Minibinder variants against a polymer-forming cytoskeletal protein

The target was a polymer-forming cytoskeletal protein from Flavobacteriaceae: MKRDKKLDSSSIQNIISPSTRVKGDFSSNGDIRVDGYLEGTVKTSGKVVVGKDGQIVGKLECTSAYFEGAFQGEMKIENTLTLKASAKIEGDVVTEKLMVEPGAIFNVSCVMKSTVKDLKGDAKTQKTA

The starting design was a 65-residue minibinder: SEEERLLRRYGELRFKLSLRYNPRTGEPEASMSDFTAEDAESAAEEEEARRRLLQALLDMYRRAQ

Co-folded model of the target and the binder:
């Protein structure tokens, strides 16, 4: 039997409900779920989940983000940005990895880069095969 | 994954991407422009990196259709 991934809706300490609108800066070390409207800056070392009714306008910095809703502005995602079918993303994106479902609208200027140091010297060596 | 290999080989990848489903034709629409790969050593190598990245994204998009 697979373990519950998270009993852990209690570990999501920051939930912005659909009827809630926030303007300003929101900082945390925990995971954040946005089902309402947030305008400003969201910064966390955790994960951000934006539900179908959620919208962020402004800046987002987090480790991983999962979108069913909308975003406009600048985002910097350390690891993975995941876009579900209802997602709509516009603006500037920095991430290491993109996961995109059919239906998502993705209209961005993007930088993909790794936060993991690798053998970058090997990446510059010429391949002979 | 393909994008991880591209990042390891070429460093930062920069591009403009427009990606959506066209409800009129039932086909994905994608364009990728202004592509640069930090460590690419020629225009031909850079274009190959662009094509590989775009194909990987389209494969994800098409696979779930």
């Amino acid at each position: 039997m697979k373990r519950d991934k998270k009993l852990d809706s209690s570990s999501i300490q920051n939930i912005i409900s659909p009827s809630t609108r926030v303007k300003g800066d929101f900082s945390s070390n925990g995971d954040i779920r946005v089902d309402g409207y947030l305008e400003g800056t969201v910064k966390t070392s955790g994960k951000v989940v934006v539900g179908k009714d959620g919208q962020i306008v402004g800046k987002l910095e987090c480790t991983s983000a999962y979108f069913e809703g909308a975003f406009q502005g600048e985002m910097k995602i350390e690891n993975t940005l995941t876009l579900k079918a209802s997602a709509k993303i516009e603006g500037d994106v920095v991430t290491e990895k993109l996961m995109v479902e059919p239906g998502a609208i993705f209209n961005v200027s993007c930088v993909m880069k790794s936060t993991v140091k690798d053998l970058k010297g090997d990446a510059k060596t010429q391949k002979t095969a | 994954s393909e994008e991880e290999r591209l990042l390891r080989r070429y460093g930062e990848l920069r591009f403009k991407l427009s990606l959506r489903y066209n409800p009129r034709t039932g086909e994905p629409e994608a364009s990728m422009s202004d592509f640069t790969a930090e460590d690419a050593e020629s225009a031909a190598e850079e274009e190959e990196a662009r094509r590989r990245l775009l194909q990987a994204l389209l494969d994800m998009y098409r696979r779930a259709q």

The site ran from Glu96 to Ser114 of the target. Below, residues numbered 96 or higher belong to the target, and those up to 65 to the binder. In the starting design, binder Leu13, Phe15, Leu17 and Leu19 formed backbone hydrogen bonds with target Met112, Cys110, Val108 and Phe106, pairing strand with strand. The binder's first helix lay against Glu96, Met112 and Lys113, and its second reached from Met112 across Leu98 and Val100 to the loop around Pro102. All structures and binding outcomes here came from computation, and none was measured.

Each trial was made from, and compared with, the best design so far, called the baseline.

In trial 1, glutamate 3 to glutamine seemed to enhance predicted affinity greatly. The residue still rested on target Met112 and added a hydrogen bond to the Leu98 backbone, while binder Met60 gained contact with Val100. An amide can donate a hydrogen bond to a backbone carbonyl, which a carboxylate cannot, and this probably explained the gain. Gln3 entered the baseline.

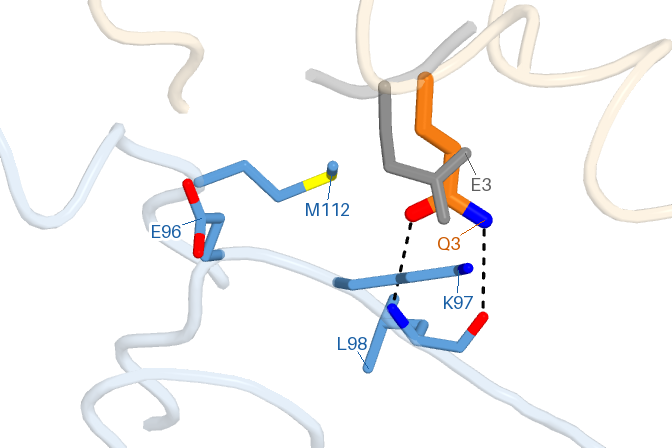
Glutamate 3 to glutamine, with the old side chain gray, the new one orange, and target Glu96, Lys97, Leu98 and Met112 blue. Only one of the repeated predictions is pictured each time, with dashes for its possible hydrogen bonds; the text follows the consensus of the predictions, so the two can differ.

With leucine 19 to lysine and leucine 53 to valine in trial 2, predicted binding went down sharply. The leucines had lain against target Val100 and Met112 respectively, and the variant could not be placed reliably. A charge beside Val100 or a shorter reach toward Met112 could each have been responsible.

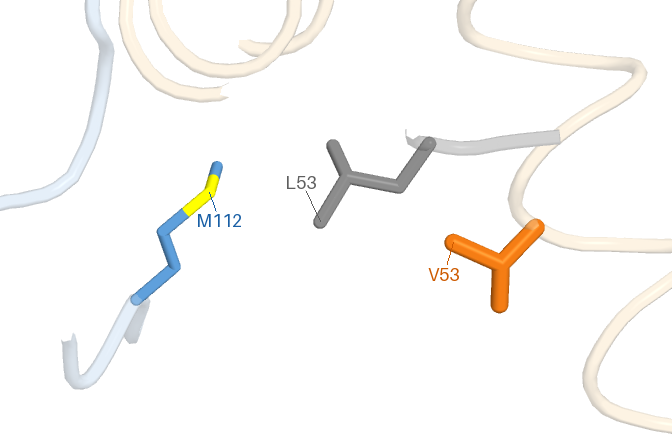
Leucine 53 to valine near target Met112, with the variant laid onto the baseline's pose.

Trial 3, glycine 11 to tryptophan, was predicted to underperform the baseline by a wide margin. Gly11 sat in a loop and only grazed target Met112, and the variant had no trustworthy bound structure. The loop may have needed glycine's flexibility or lacked room for a large ring.

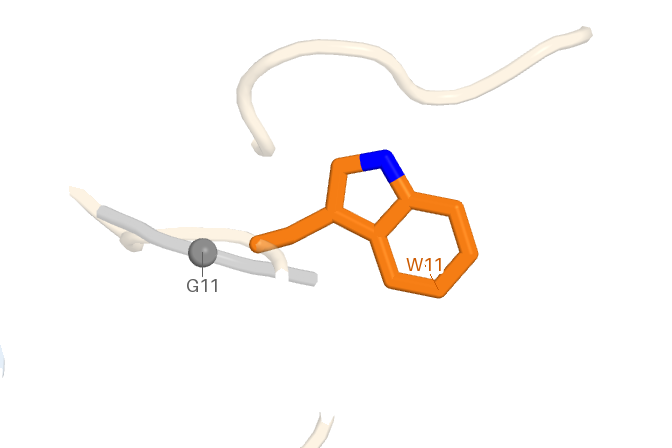
Glycine 11 to tryptophan, laid onto the baseline's pose, with no target residue close enough to draw.

In trial 4, glutamate 12 to arginine with lysine 16 to threonine seemed to leave predicted affinity intact. Arg12 touched target Val111 and Lys113 as glutamate had, despite the reversed charge, while Thr16 only brushed Ser109, where lysine had rested. Neither original side chain appeared essential, and the baseline was unchanged.

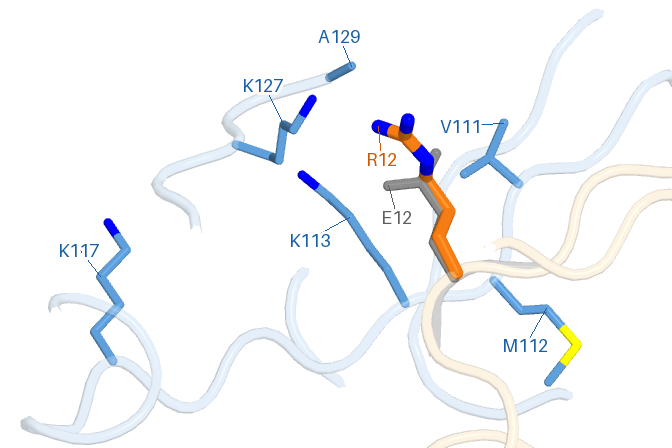
Glutamate 12 to arginine, with target residues including Val111, Met112 and Lys113.

With glutamine 3 to arginine in trial 5, computed binding fell steeply. Gln3 had bonded to the target's Leu98 backbone and leaned on Met112, whereas the variant yielded no dependable pose. Arginine also donates hydrogen bonds, so its length or charge was the likelier problem.

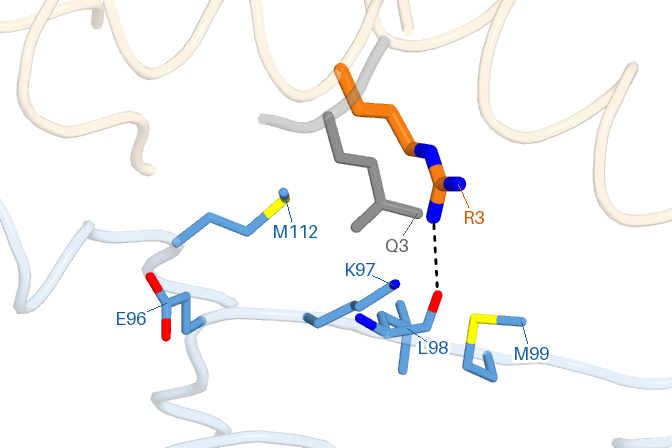
Glutamine 3 to arginine, with target Glu96 through Met99 and Met112.

Trial 6, leucine 7 to tyrosine with leucine 19 to phenylalanine, ranked far below the baseline in the predictions. Both rings kept the leucines' contacts, Tyr7 adding target Ser114 and Phe19 adding packing against Phe106. However, binder Met60 left Val100, and Tyr61 lost its hydrogen bond to Ala104. The added bulk may have displaced the second helix.

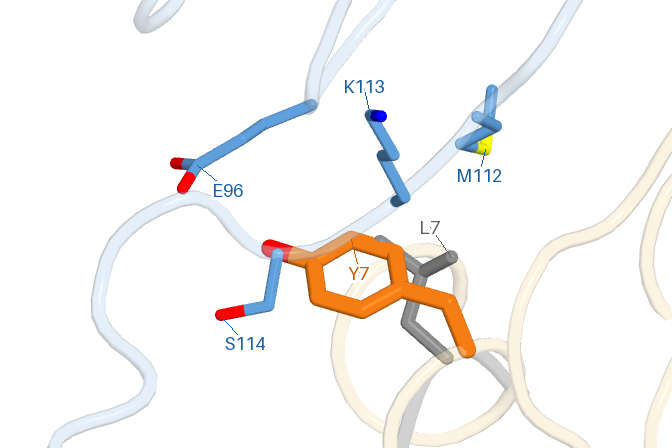
Leucine 7 to tyrosine, with target Glu96, Met112, Lys113 and Ser114.

In trial 7, leucine 19 to tyrosine with arginine 20 to methionine appeared to diminish predicted affinity. Tyr19 spread onto target Ala104 and Phe106, and position 20 went from marginal contact to nothing steady. Binder Leu57 lost Leu98, and Met60 and Tyr61 both lost Val100, again suggesting that a ring at 19 crowded the second helix.

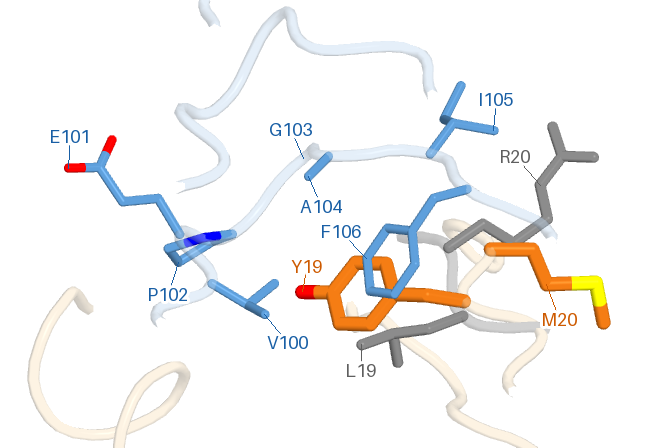
Leucine 19 to tyrosine and arginine 20 to methionine, with target Val100 through Phe106.

After glutamine 3 to leucine and serine 18 to threonine in trial 8, predicted binding dropped a long way. Leucine's side chain could not bond to the target's Leu98 backbone and hardly reached Met112, and binder Leu53 and Leu57 lost their hold on Met112 and Leu98. A new hydrogen bond from Thr18 to Asn107 and contact between Arg20 and Ile105 evidently did not compensate.

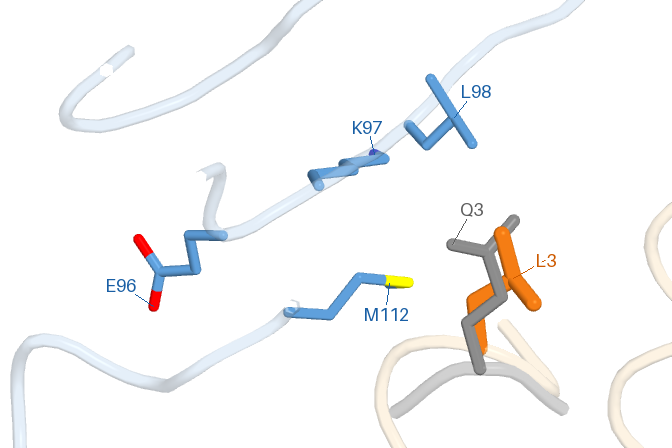
Glutamine 3 to leucine, with target Glu96, Lys97, Leu98 and Met112.

Trial 9, glutamate 38 to arginine with leucine 54 to phenylalanine, was predicted to outperform the baseline. Loop residue 38 gave up a salt bridge with target Lys117, and helix residue 54 had no stable target contact before or after. Binder Leu19 gained packing against Phe106, while Leu7 lost Met112 and Tyr61 lost its bond to Gly103. These contacts did not clearly explain the gain. Both mutations were carried forward.

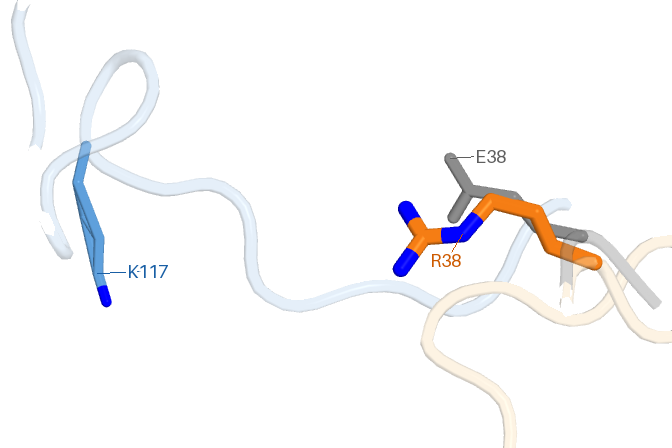
Glutamate 38 to arginine, with target Lys117.

In trial 10, methionine 60 to leucine with tyrosine 61 to aspartate seemed to diminish modelled affinity severely. Met60 had covered target Met99 and Val100, and Tyr61 had lain along Val100 through Ala104. Neither replacement held a steady contact, and binder Leu19 shifted from Val100 to Ala104. A short, charged aspartate probably suited this largely nonpolar patch poorly, though its effect was not isolated.

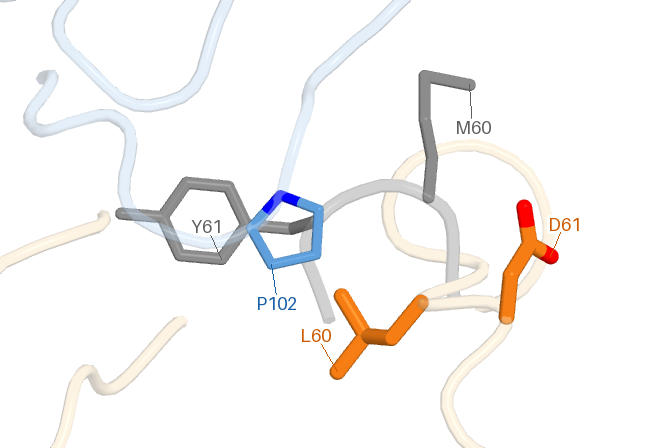
Tyrosine 61 to aspartate and methionine 60 to leucine near target Pro102, with the old binder laid onto the new pose.

With leucine 19 to tyrosine and tyrosine 61 to serine in trial 11, predicted binding went down. Tyr19 reached target Gly103 and Ala104 but left Val100, and Ser61 only skimmed Val100 and Pro102. A ring on the strand apparently could not replace the one removed from the helix, perhaps because Val100 was less well covered.

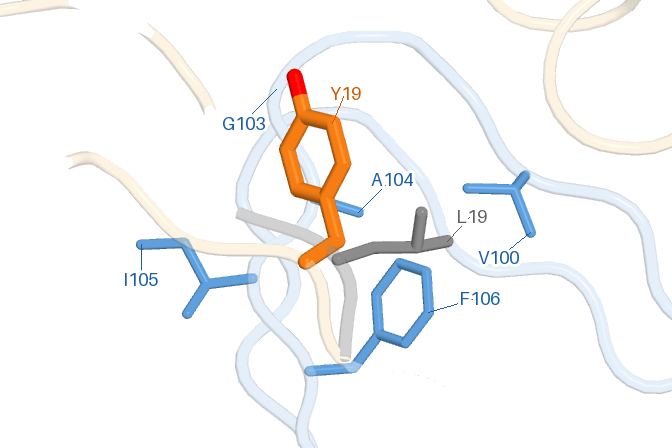
Leucine 19 to tyrosine, with target Val100 and Gly103 through Phe106.

Trial 12, leucine 7 to phenylalanine with leucine 17 to isoleucine, was computed to underperform the baseline. Phe7 kept target Glu96 and Lys113 and added Met112 and Ser114, while Ile17 preserved the contact with Phe106 and the backbone bond to Val108. The contacts offered no explanation for the loss.

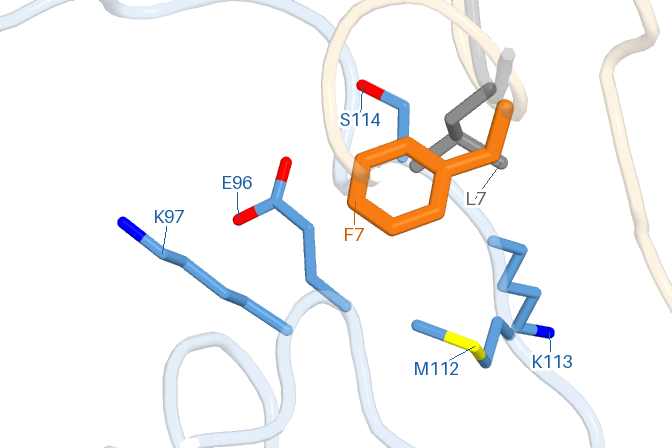
Leucine 7 to phenylalanine, with target Glu96, Lys97 and Met112 through Ser114.

In trial 13, lysine 16 to phenylalanine appeared to leave predicted affinity about the same. The ring extended this strand position's contact from target Ser109 to Asn107 and Val108. As with threonine earlier, the side chain here seemed to matter little, and the mutation was not kept.

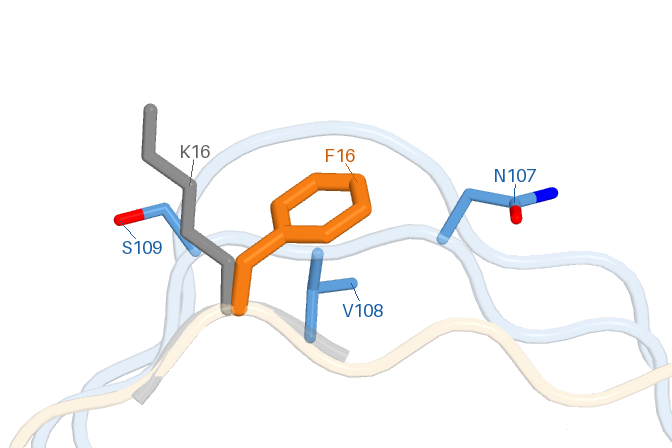
Lysine 16 to phenylalanine, with target Asn107, Val108 and Ser109.

With leucine 7 to methionine and arginine 14 to alanine in trial 14, computed binding stayed put. Met7 exchanged target Glu96 for Met112 and kept Lys113, while Ala14 retained only a trace of arginine's contact with Val111. A flexible nonpolar chain seemed acceptable at 7, and the long chain at 14 dispensable. Neither mutation was carried forward.

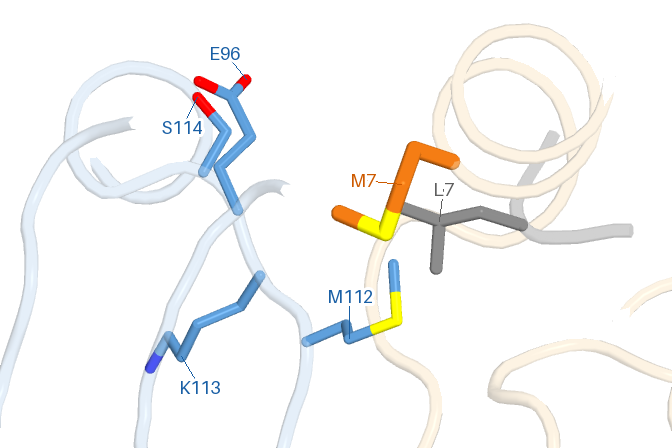
Leucine 7 to methionine, with target Glu96, Met112, Lys113 and Ser114.

Trial 15, phenylalanine 15 to isoleucine, fell short of the baseline in predicted binding. Ile15 kept the backbone bond and packing with target Cys110 but no longer reached Met112, and binder Lys16 lost Ser109. The ring's ability to span Cys110 and Met112 was probably what mattered.

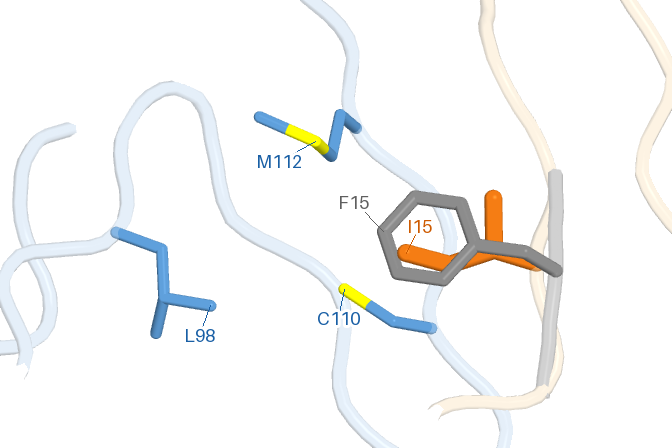
Phenylalanine 15 to isoleucine, with target Leu98, Cys110 and Met112.

In trial 16, glutamine 3 to phenylalanine with lysine 16 to arginine seemed to reduce predicted affinity. Phe3 stayed on target Met112 without the bond to Leu98, and binder Leu53 and Leu57 lost their contacts, although Leu7, Tyr61 and Ala64 made new ones. Arg16 touched Ser109 as lysine had. Given the earlier tolerance at 16, position 3 was the likelier cause.

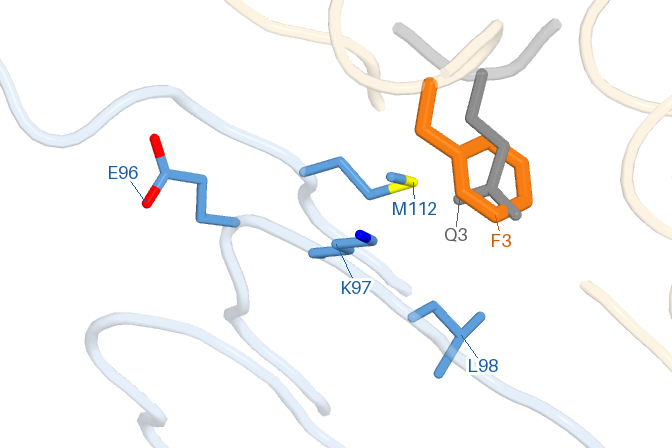
Glutamine 3 to phenylalanine, with target Glu96, Lys97, Leu98 and Met112.

With leucine 7 to aspartate and tyrosine 61 to tryptophan in trial 17, modelled binding went down greatly. Position 7 moved from target Glu96 and Lys113 to Met112 and Ser114, possibly repelled by Glu96. Trp61 kept Val100 and the bond to Ala104 but lost the packing along the loop, and binder Leu19 and Met60 came off Val100. Either mutation could have outweighed a new backbone bond between Gly11 and Ser114.

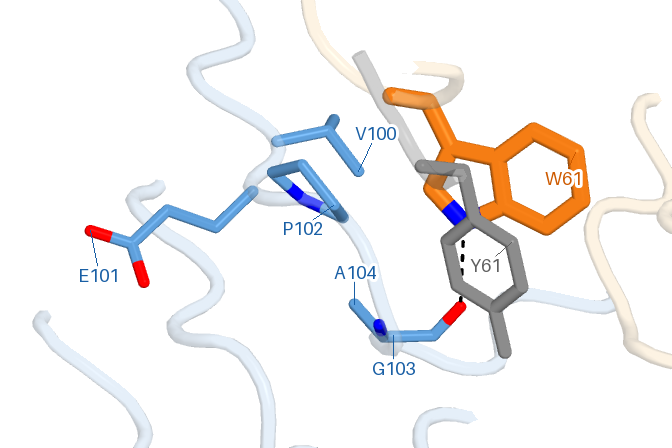
Tyrosine 61 to tryptophan, with target Val100 through Ala104.

Trial 18, leucine 19 to valine with tyrosine 61 to isoleucine, was predicted to outperform the baseline. Val19 kept its backbone bond and packing with target Phe106 but left Val100. Ile61 touched only Val100, giving up tyrosine's loop contacts, and binder Tyr21 gained a hydrogen bond to the Gly103 backbone. The smaller branched side chains may together have let the strand settle against the loop. Both were kept.

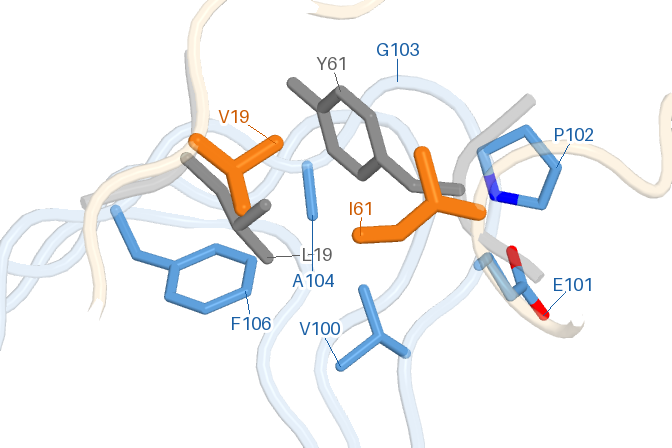
Tyrosine 61 to isoleucine and leucine 19 to valine, with target Val100 through Ala104 and Phe106.

The best design overall carried Gln3, Val19, Arg38, Phe54 and Ile61. It had a confidently modelled interface and was predicted to bind far better than the start.

Its sequence was: SEQERLLRRYGELRFKLSVRYNPRTGEPEASMSDFTARDAESAAEEEEARRRLFQALLDMIRRAQ

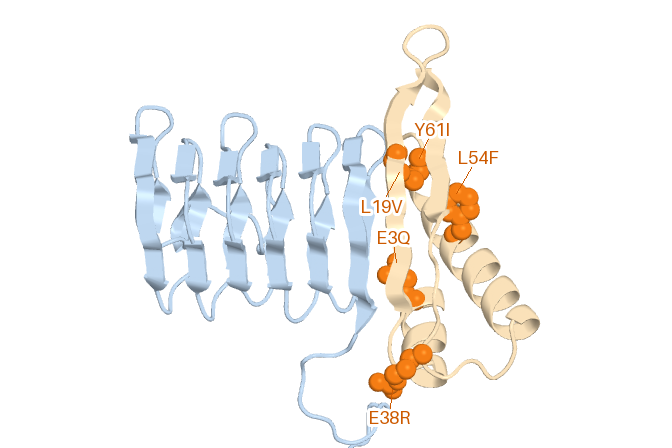
The whole final complex, with the target pale blue, the binder pale orange, and side chains that differ from the start as orange spheres.

The predictions favored a binder strand paired with target Phe106 through Met112 by the backbones of positions 13, 15, 17 and 19. The clearest side-chain preferences were glutamine at 3, bonding to the Leu98 backbone, and phenylalanine at 15, spanning Cys110 and Met112. The second helix supplied nonpolar cover, with Leu53 on Met112, Leu57 on Leu98, Met60 on Met99 and Ile61 on Val100. Compact nonpolar residues at 19 and 61 did best as a pair, with Tyr21 bonding to Gly103. Leucine or methionine served at 7, positions 12, 14 and 16 tolerated change, and Arg38 with Phe54 helped without steady target contact.

The predictions disfavored replacing Gln3, tryptophan in place of Gly11, and isoleucine at 15. On the less direct evidence of paired mutations, they also disfavored aromatic or charged residues at 7 and 19, and aspartate, serine or tryptophan at 61. Larger side chains often touched more of the target without improving predicted binding.